# Mutating a nanobody against SdhE

The target is the FAD assembly factor SdhE from Rhodospirillales, possibly a single domain of it. The binding site is largely helical, with adjoining loops, and mixes hydrophobic and charged side chains.

Target sequence: MAESLDIRRKRLKLLSHQRGMLETSLLLRAFAERFLPDLNADGLDRYEAVVDALDNDLMDWIVGKTPPPAHIDPGIIEIIKNIRNET

Starting nanobody: QVQLVESGGGLVQAGGSLRLSCAASGFTGPLLYTAWYRQAPGKEREWVAAIDVRGGTTKYADSVKGRFTISRDNAKNTVYLQMNSLKPEDTAVYYCYVFSASVYWGQGTQVTVSA

Folding the sequences together gives this model.
Amino acid sequence: MAESLDIRRKRLKLLSHQRGMLETSLLLRAFAERFLPDLNADGLDRYEAVVDALDNDLMDWIVGKTPPPAHIDPGIIEIIKNIRNET
Amino acid sequence: QVQLVESGGGLVQAGGSLRLSCAASGFTGPLLYTAWYRQAPGKEREWVAAIDVRGGTTKYADSVKGRFTISRDNAKNTVYLQMNSLKPEDTAVYYCYVFSASVYWGQGTQVTVSA
């Protein structure tokens, strides 16, 4: 069964906070608080792919060491980079 | 239905100018982030310019600073990329990107800069 969008947003917010690396937790928490209320189901699919990434891979994309793979939207990574640069 | 339609690409000599347009229609939510990307043959898609989520702050890749200008006309719901002092290295397919309720990409417009 598919989760409701409300339940899905709450789950993704929780997963955004509960990461093993402090920096990815802070960045994804900020993204989730700022943008998840506005995302439709497809937007949540795009973000969930980022949440499912390993912390080391995610940091490599954010710092520009490697480009994100095809299943990771590069625009979402650029938005996260912008959040990082604000702090 | 959401549509992004790019236009303004073409063939231009080095030192010339082009203006790319991206007409956005069918969006039900706010345009949270708008950007231009480009992809040259055999290379990864790279970010070029953006209007930040704060709706007025523009940012540019180092390779285009001072030559390219991104802007948005809210009345026409259109994003522009003014490209001046074009170089052969700017040759690529240019893509419009919009972050709103989801992520949206245009189909791309070809820019070719001849020596």

Nothing here has been made or tested, so all structures and binding outcomes are computed. Numbering is sequential along each chain and follows no antibody scheme. Each candidate mutates the running best, initially the starting nanobody, and is compared with it.

## 1. Positions 102 and 104

Problem: What is the expected effect of serine 102 to arginine with tyrosine 104 to phenylalanine, both in CDR3?

Solution: Binding is expected to diminish sharply. Ser102 hydrogen-bonds to the target's Asp42 and Gly43 backbone, while Tyr104 only grazes the target's Asn40. The candidate cannot be placed reliably on the target. Losing serine's bonds is a plausible cause, but the mutations are not tested separately.

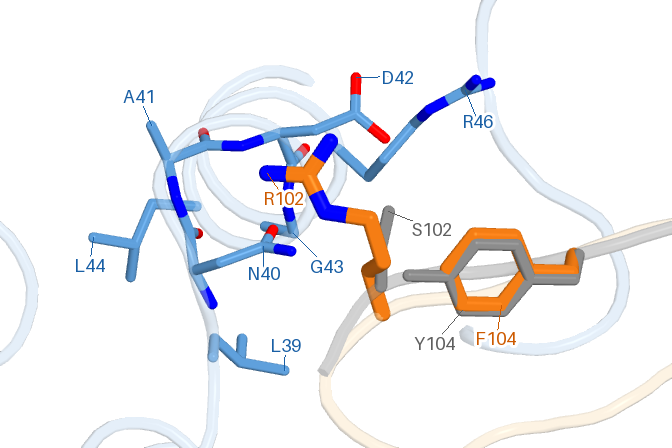
Serine 102 to arginine and tyrosine 104 to phenylalanine, laid onto the earlier pose near the target's Asn40, Asp42 and Gly43, with old side chains gray, new ones orange and target residues blue. Throughout, dashed lines are the polar contacts of just the one model drawn; only those that persist from model to model count as bonds in the text.

## 2. Position 97

Problem: Can tyrosine 97 to phenylalanine, in CDR3, be made without losing binding?

Solution: No, predicted binding drops. Tyr97 hydrogen-bonds to the target's Asp73 and rests against its Gly75. Phenylalanine touches the target's Gly75 and Ile79 but lacks the hydroxyl, suggesting that the bond matters.

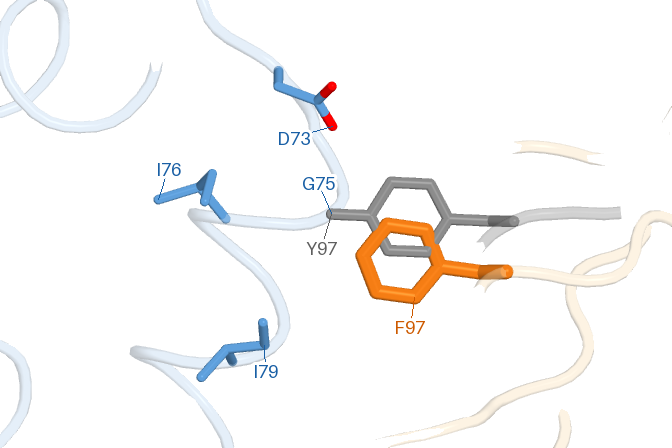
Tyrosine 97 to phenylalanine, with the target's Asp73, Gly75 and Ile79.

## 3. Position 102

Problem: Is serine 102 to proline affinity-enhancing, affinity-reducing or neutral?

Solution: It is predicted to be strongly affinity-reducing, and no dependable pose emerges. Proline has no hydrogen-bond donor for the target's Asp42 or Gly43, and its ring may also distort CDR3.

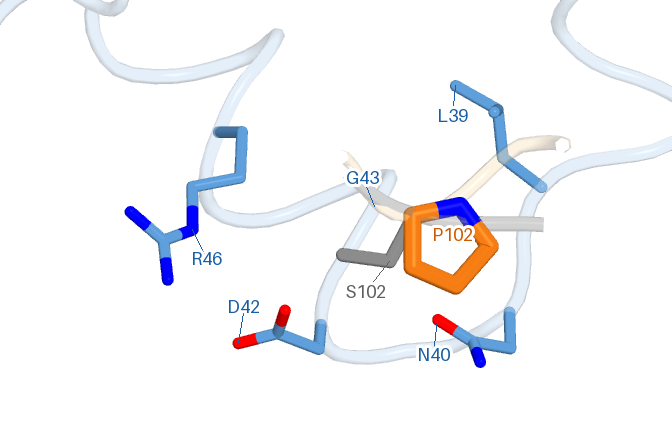
Serine 102 to proline, laid onto the earlier pose near the target's Asp42 and Gly43.

## 4. Position 103

Problem: Is valine 103 to isoleucine, in CDR3, worth making?

Solution: Probably not, as binding is predicted to fall. Both side chains nestle against the target's Arg46, Asp73 and Ile76, so the contacts do not explain the loss. The space may be too snug for an extra carbon.

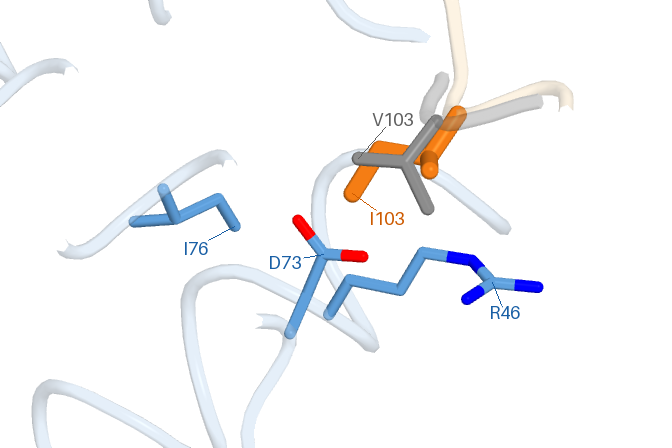
Valine 103 to isoleucine, with the target's Arg46, Asp73 and Ile76.

## 5. Position 101

Problem: Is binding preserved with alanine 101 to leucine, in CDR3?

Solution: No, it is reduced in the model. The backbone hydrogen bond to the target's Asn40 survives, but alanine's packing against that residue is lost. A small side chain seems to fit this polar spot better.

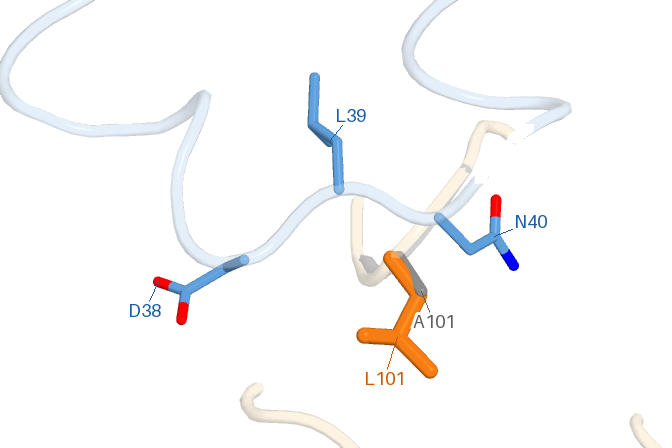
Alanine 101 to leucine, with the target's Asp38, Leu39 and Asn40.

## 6. Position 102

Problem: Does serine 102 to tyrosine make a better binder?

Solution: No, it is predicted to make a worse one. Tyrosine trades serine's bonds to the target's Asp42 and Gly43 for one to its Arg46, and the pose shifts. The binder's Tyr33 gains contacts, including a hydrogen bond to the target's Glu86, but Tyr97 loses its bond to the target's Asp73, and Trp47 leaves the target's Glu78. The ring is probably too large for serine's place.

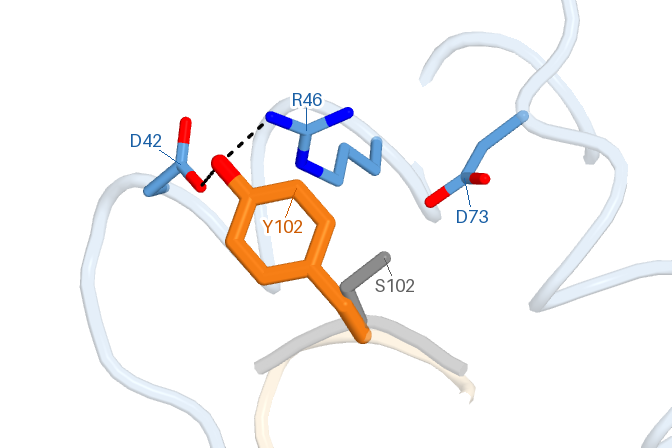
Serine 102 to tyrosine, with the old binder laid onto the new pose beside the target's Asp42, Arg46 and Asp73.

## 7. Position 33

Problem: How is tyrosine 33 to valine, in CDR1, expected to affect binding?

Solution: It is expected to enhance binding, and this candidate becomes the running best. Valine keeps tyrosine's contact with the target's Ile79, and the binder's Pro30 now meets the target's Asp38. A compact hydrophobic side chain may let the loop settle closer.

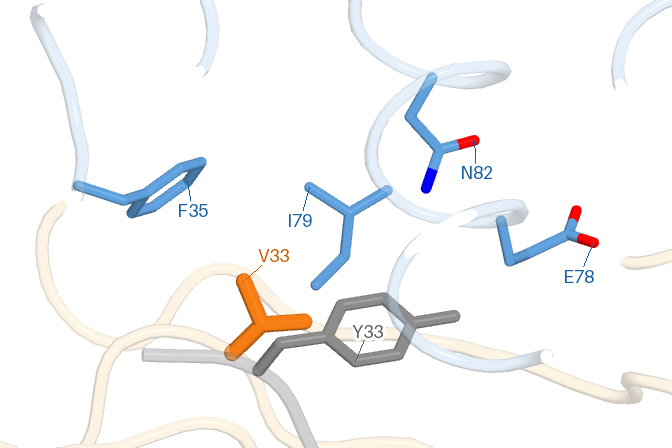
Tyrosine 33 to valine, with the target's Phe35, Ile79 and Asn82.

## 8. Position 99

Problem: Is phenylalanine 99 to isoleucine, in CDR3, a safe substitution?

Solution: No, predicted binding drops steeply. Phe99 fills a hydrophobic patch formed by the target's Phe31, Phe35, Leu39, Ile76 and Ile79. Isoleucine reaches only Ile79, and the binder's Pro30 loses the target's Asp38. Branching next to the backbone may be the wrong shape here.

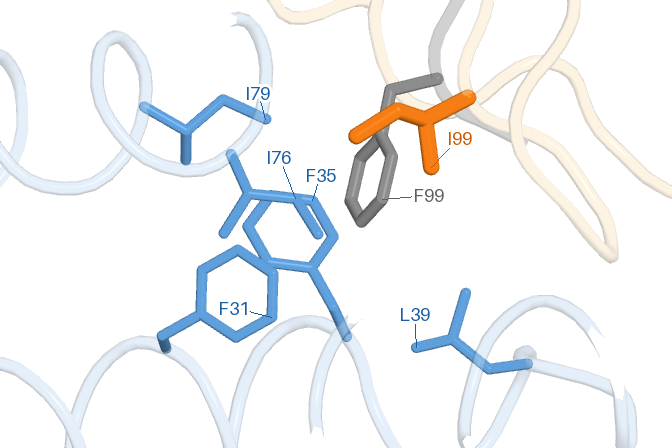
Phenylalanine 99 to isoleucine, with the target's Phe31, Phe35, Leu39, Ile76 and Ile79.

## 9. Position 103

Problem: How should the affinity effect of valine 103 to histidine be classified?

Solution: It is computed to be strongly affinity-reducing, leaving no trustworthy pose. A larger, polar ring probably fits poorly between the target's Arg46, Asp73 and Ile76, consistent with the milder loss for isoleucine.

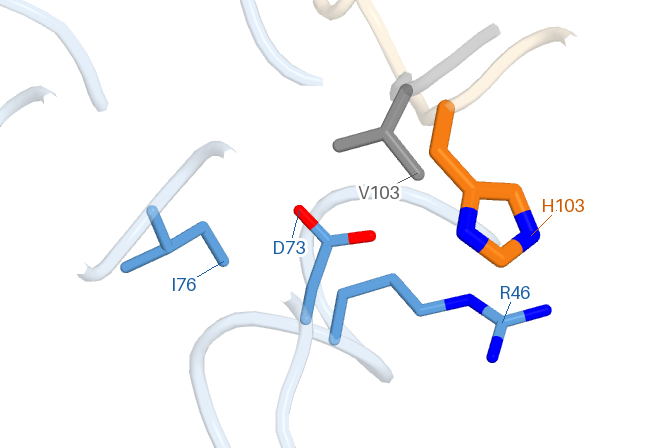
Valine 103 to histidine, with the target's Arg46, Asp73 and Ile76.

## 10. Position 97

Problem: Would tyrosine 97 to threonine be worthwhile?

Solution: Probably not, since predicted binding falls far and the pose becomes uncertain. Threonine has a hydroxyl but is likely too short to reach the target's Asp73 or cover its Gly75.

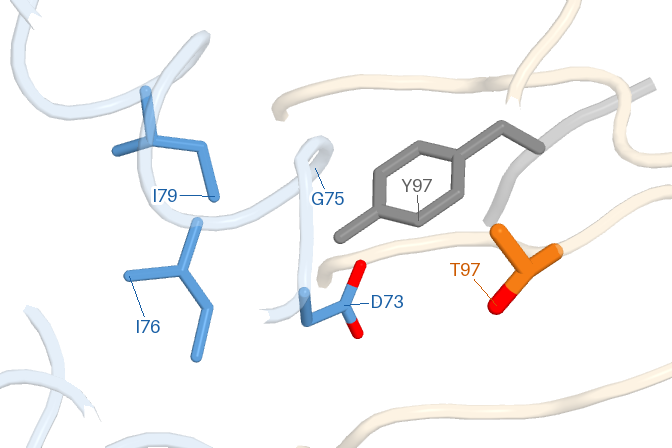
Tyrosine 97 to threonine, with the target's Asp73 and Gly75.

## 11. Position 59

Problem: Does binding survive lysine 59 to aspartate, in CDR2?

Solution: It is greatly reduced in the model. Lys59 lies against the target's Asn82. Aspartate forms a salt bridge with the target's Lys81 but sits near its like-charged Glu78. Elsewhere, the binder's Pro30 and Leu32 leave the target's Asp38, and Asp52 loses a salt bridge to the target's Arg34. Repulsion may be unsettling the wider interface.

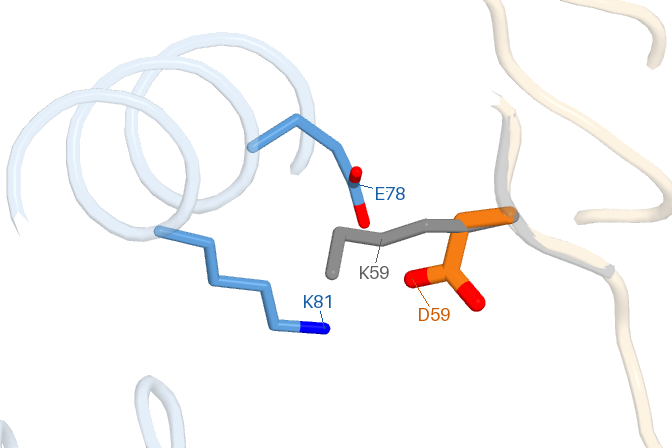
Lysine 59 to aspartate, with the old binder laid onto the new pose beside the target's Glu78 and Lys81.

## 12. Position 59

Problem: Does lysine 59 to serine improve the binder?

Solution: No, predicted binding is about the same, and the running best stands. Serine only brushes the target's Asn82, and the binder's Pro30 loses the target's Asp38. Lysine's positive charge therefore seems dispensable.

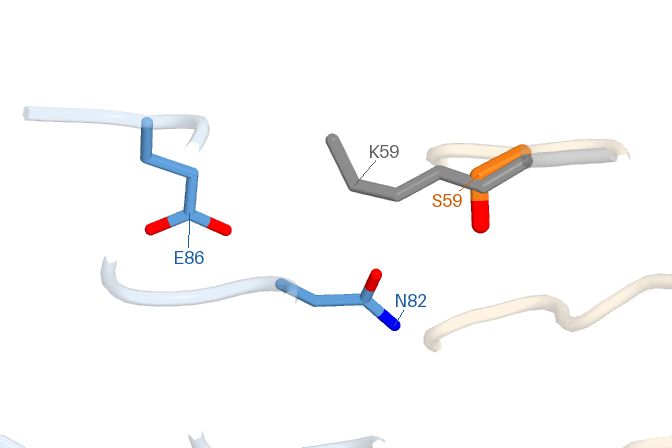
Lysine 59 to serine, with the target's Asn82 and Glu86.

## 13. Position 97

Problem: What should tyrosine 97 to glycine do to binding?

Solution: It is expected to diminish binding severely, and no reliable pose is found. Glycine removes both the bond to the target's Asp73 and the ring against its Gly75. The smaller loss with phenylalanine suggests that ring and hydroxyl each contribute.

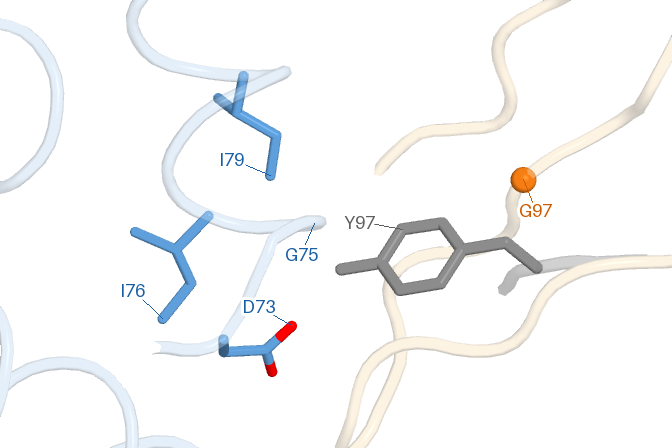
Tyrosine 97 to glycine, with the target's Asp73 and Gly75.

## 14. Position 59

Problem: Can lysine 59 to tyrosine be made without sacrificing binding?

Solution: Yes, binding is predicted to improve, giving a new running best. Tyrosine keeps the contact with the target's Asn82 and also lies against its Glu86, forming a hydrogen bond there. A long, neutral donor seems to suit this acidic stretch of helix.

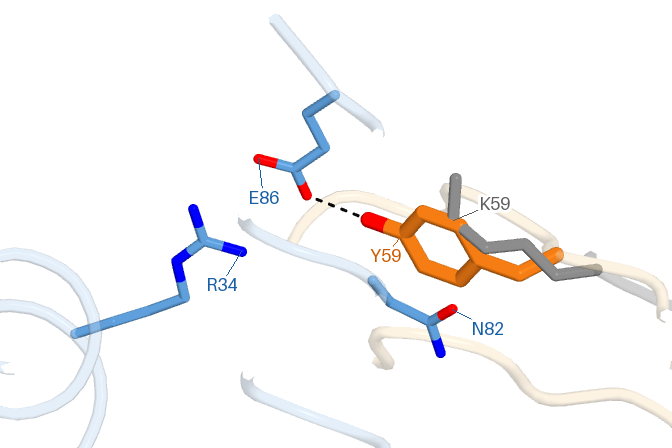
Lysine 59 to tyrosine, with the target's Asn82 and Glu86.

## 15. Positions 55 and 99

Problem: Is glycine 55 to threonine in CDR2, with phenylalanine 99 to leucine in CDR3, affinity-enhancing, affinity-reducing or neutral?

Solution: The pair is predicted to be affinity-enhancing and joins the running best. Position 55 makes no lasting target contact before or after. Leucine gives up the target's Leu39 and Ile76 but, unlike isoleucine, keeps Phe31 and Phe35 as well as Ile79. The binder's Arg54 gains a hydrogen bond to the target's Arg34 backbone, while Asp52 loses both its salt bridge to Arg34 and its unfavorable closeness to the target's Glu86. Neither mutation can be credited alone.

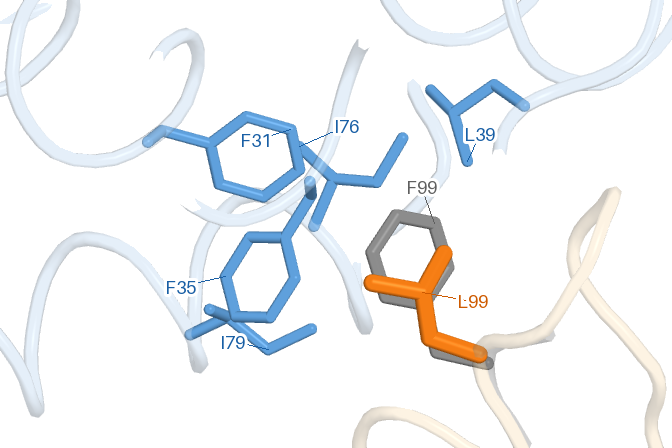
Phenylalanine 99 to leucine, with the target's Phe31, Phe35, Leu39, Ile76 and Ile79.

## 16. Positions 30 and 54

Problem: Is proline 30 to isoleucine in CDR1, with arginine 54 to histidine in CDR2, worth making?

Solution: Probably not, as a fall in binding is predicted. Isoleucine has only a glancing contact with the target's Asp38, where proline packs. Histidine loses arginine's salt bridge to Asp38 and its bond to the target's Arg34 backbone. The binder's Asp52 regains its salt bridge to Arg34, apparently without compensating. Either mutation could be responsible.

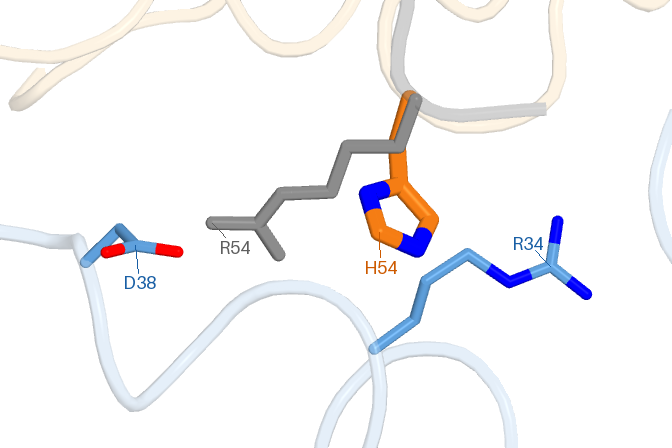
Arginine 54 to histidine, with the target's Arg34 and Asp38.

## What this target wants

The best design overall is candidate 15, which carries tyrosine 33 to valine, glycine 55 to threonine, lysine 59 to tyrosine and phenylalanine 99 to leucine. It is predicted to bind far better than the start, with a confidently modelled interface.

Final nanobody: QVQLVESGGGLVQAGGSLRLSCAASGFTGPLLVTAWYRQAPGKEREWVAAIDVRTGTTYYADSVKGRFTISRDNAKNTVYLQMNSLKPEDTAVYYCYVLSASVYWGQGTQVTVSA

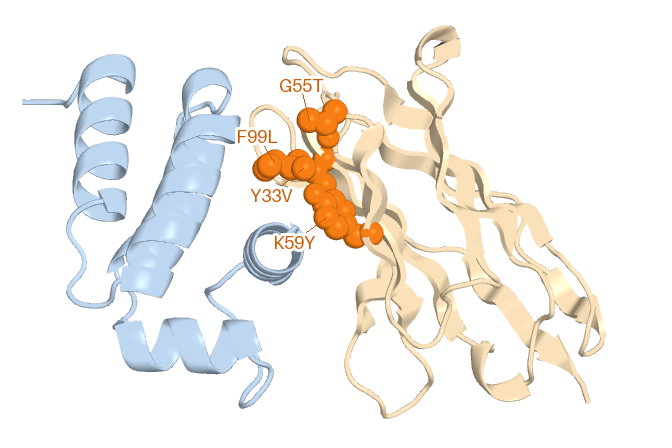
The final complex, with the target pale blue, the binder pale orange and side chains that differ from the start as orange spheres.

The predictions favor a hydrophobic center, with the binder's Val33 and leucine or phenylalanine at 99 covering the target's Phe35 and Ile79. Around it, CDR3 needs Tyr97 to reach the target's Asp73, and small side chains at Ala101, Ser102 and Val103 against the target's Asn40, Asp42 and Ile76, respectively. In CDR2, they favor Tyr59 bonding to the target's Glu86. The binder's Pro30 and Arg54, tested only together, seem worth keeping beside the target's Asp38.

The predictions argue against enlarging binder positions 101 to 103, losing the ring or hydroxyl at 97, and placing proline at 102, isoleucine at 99 or a negative charge at 59.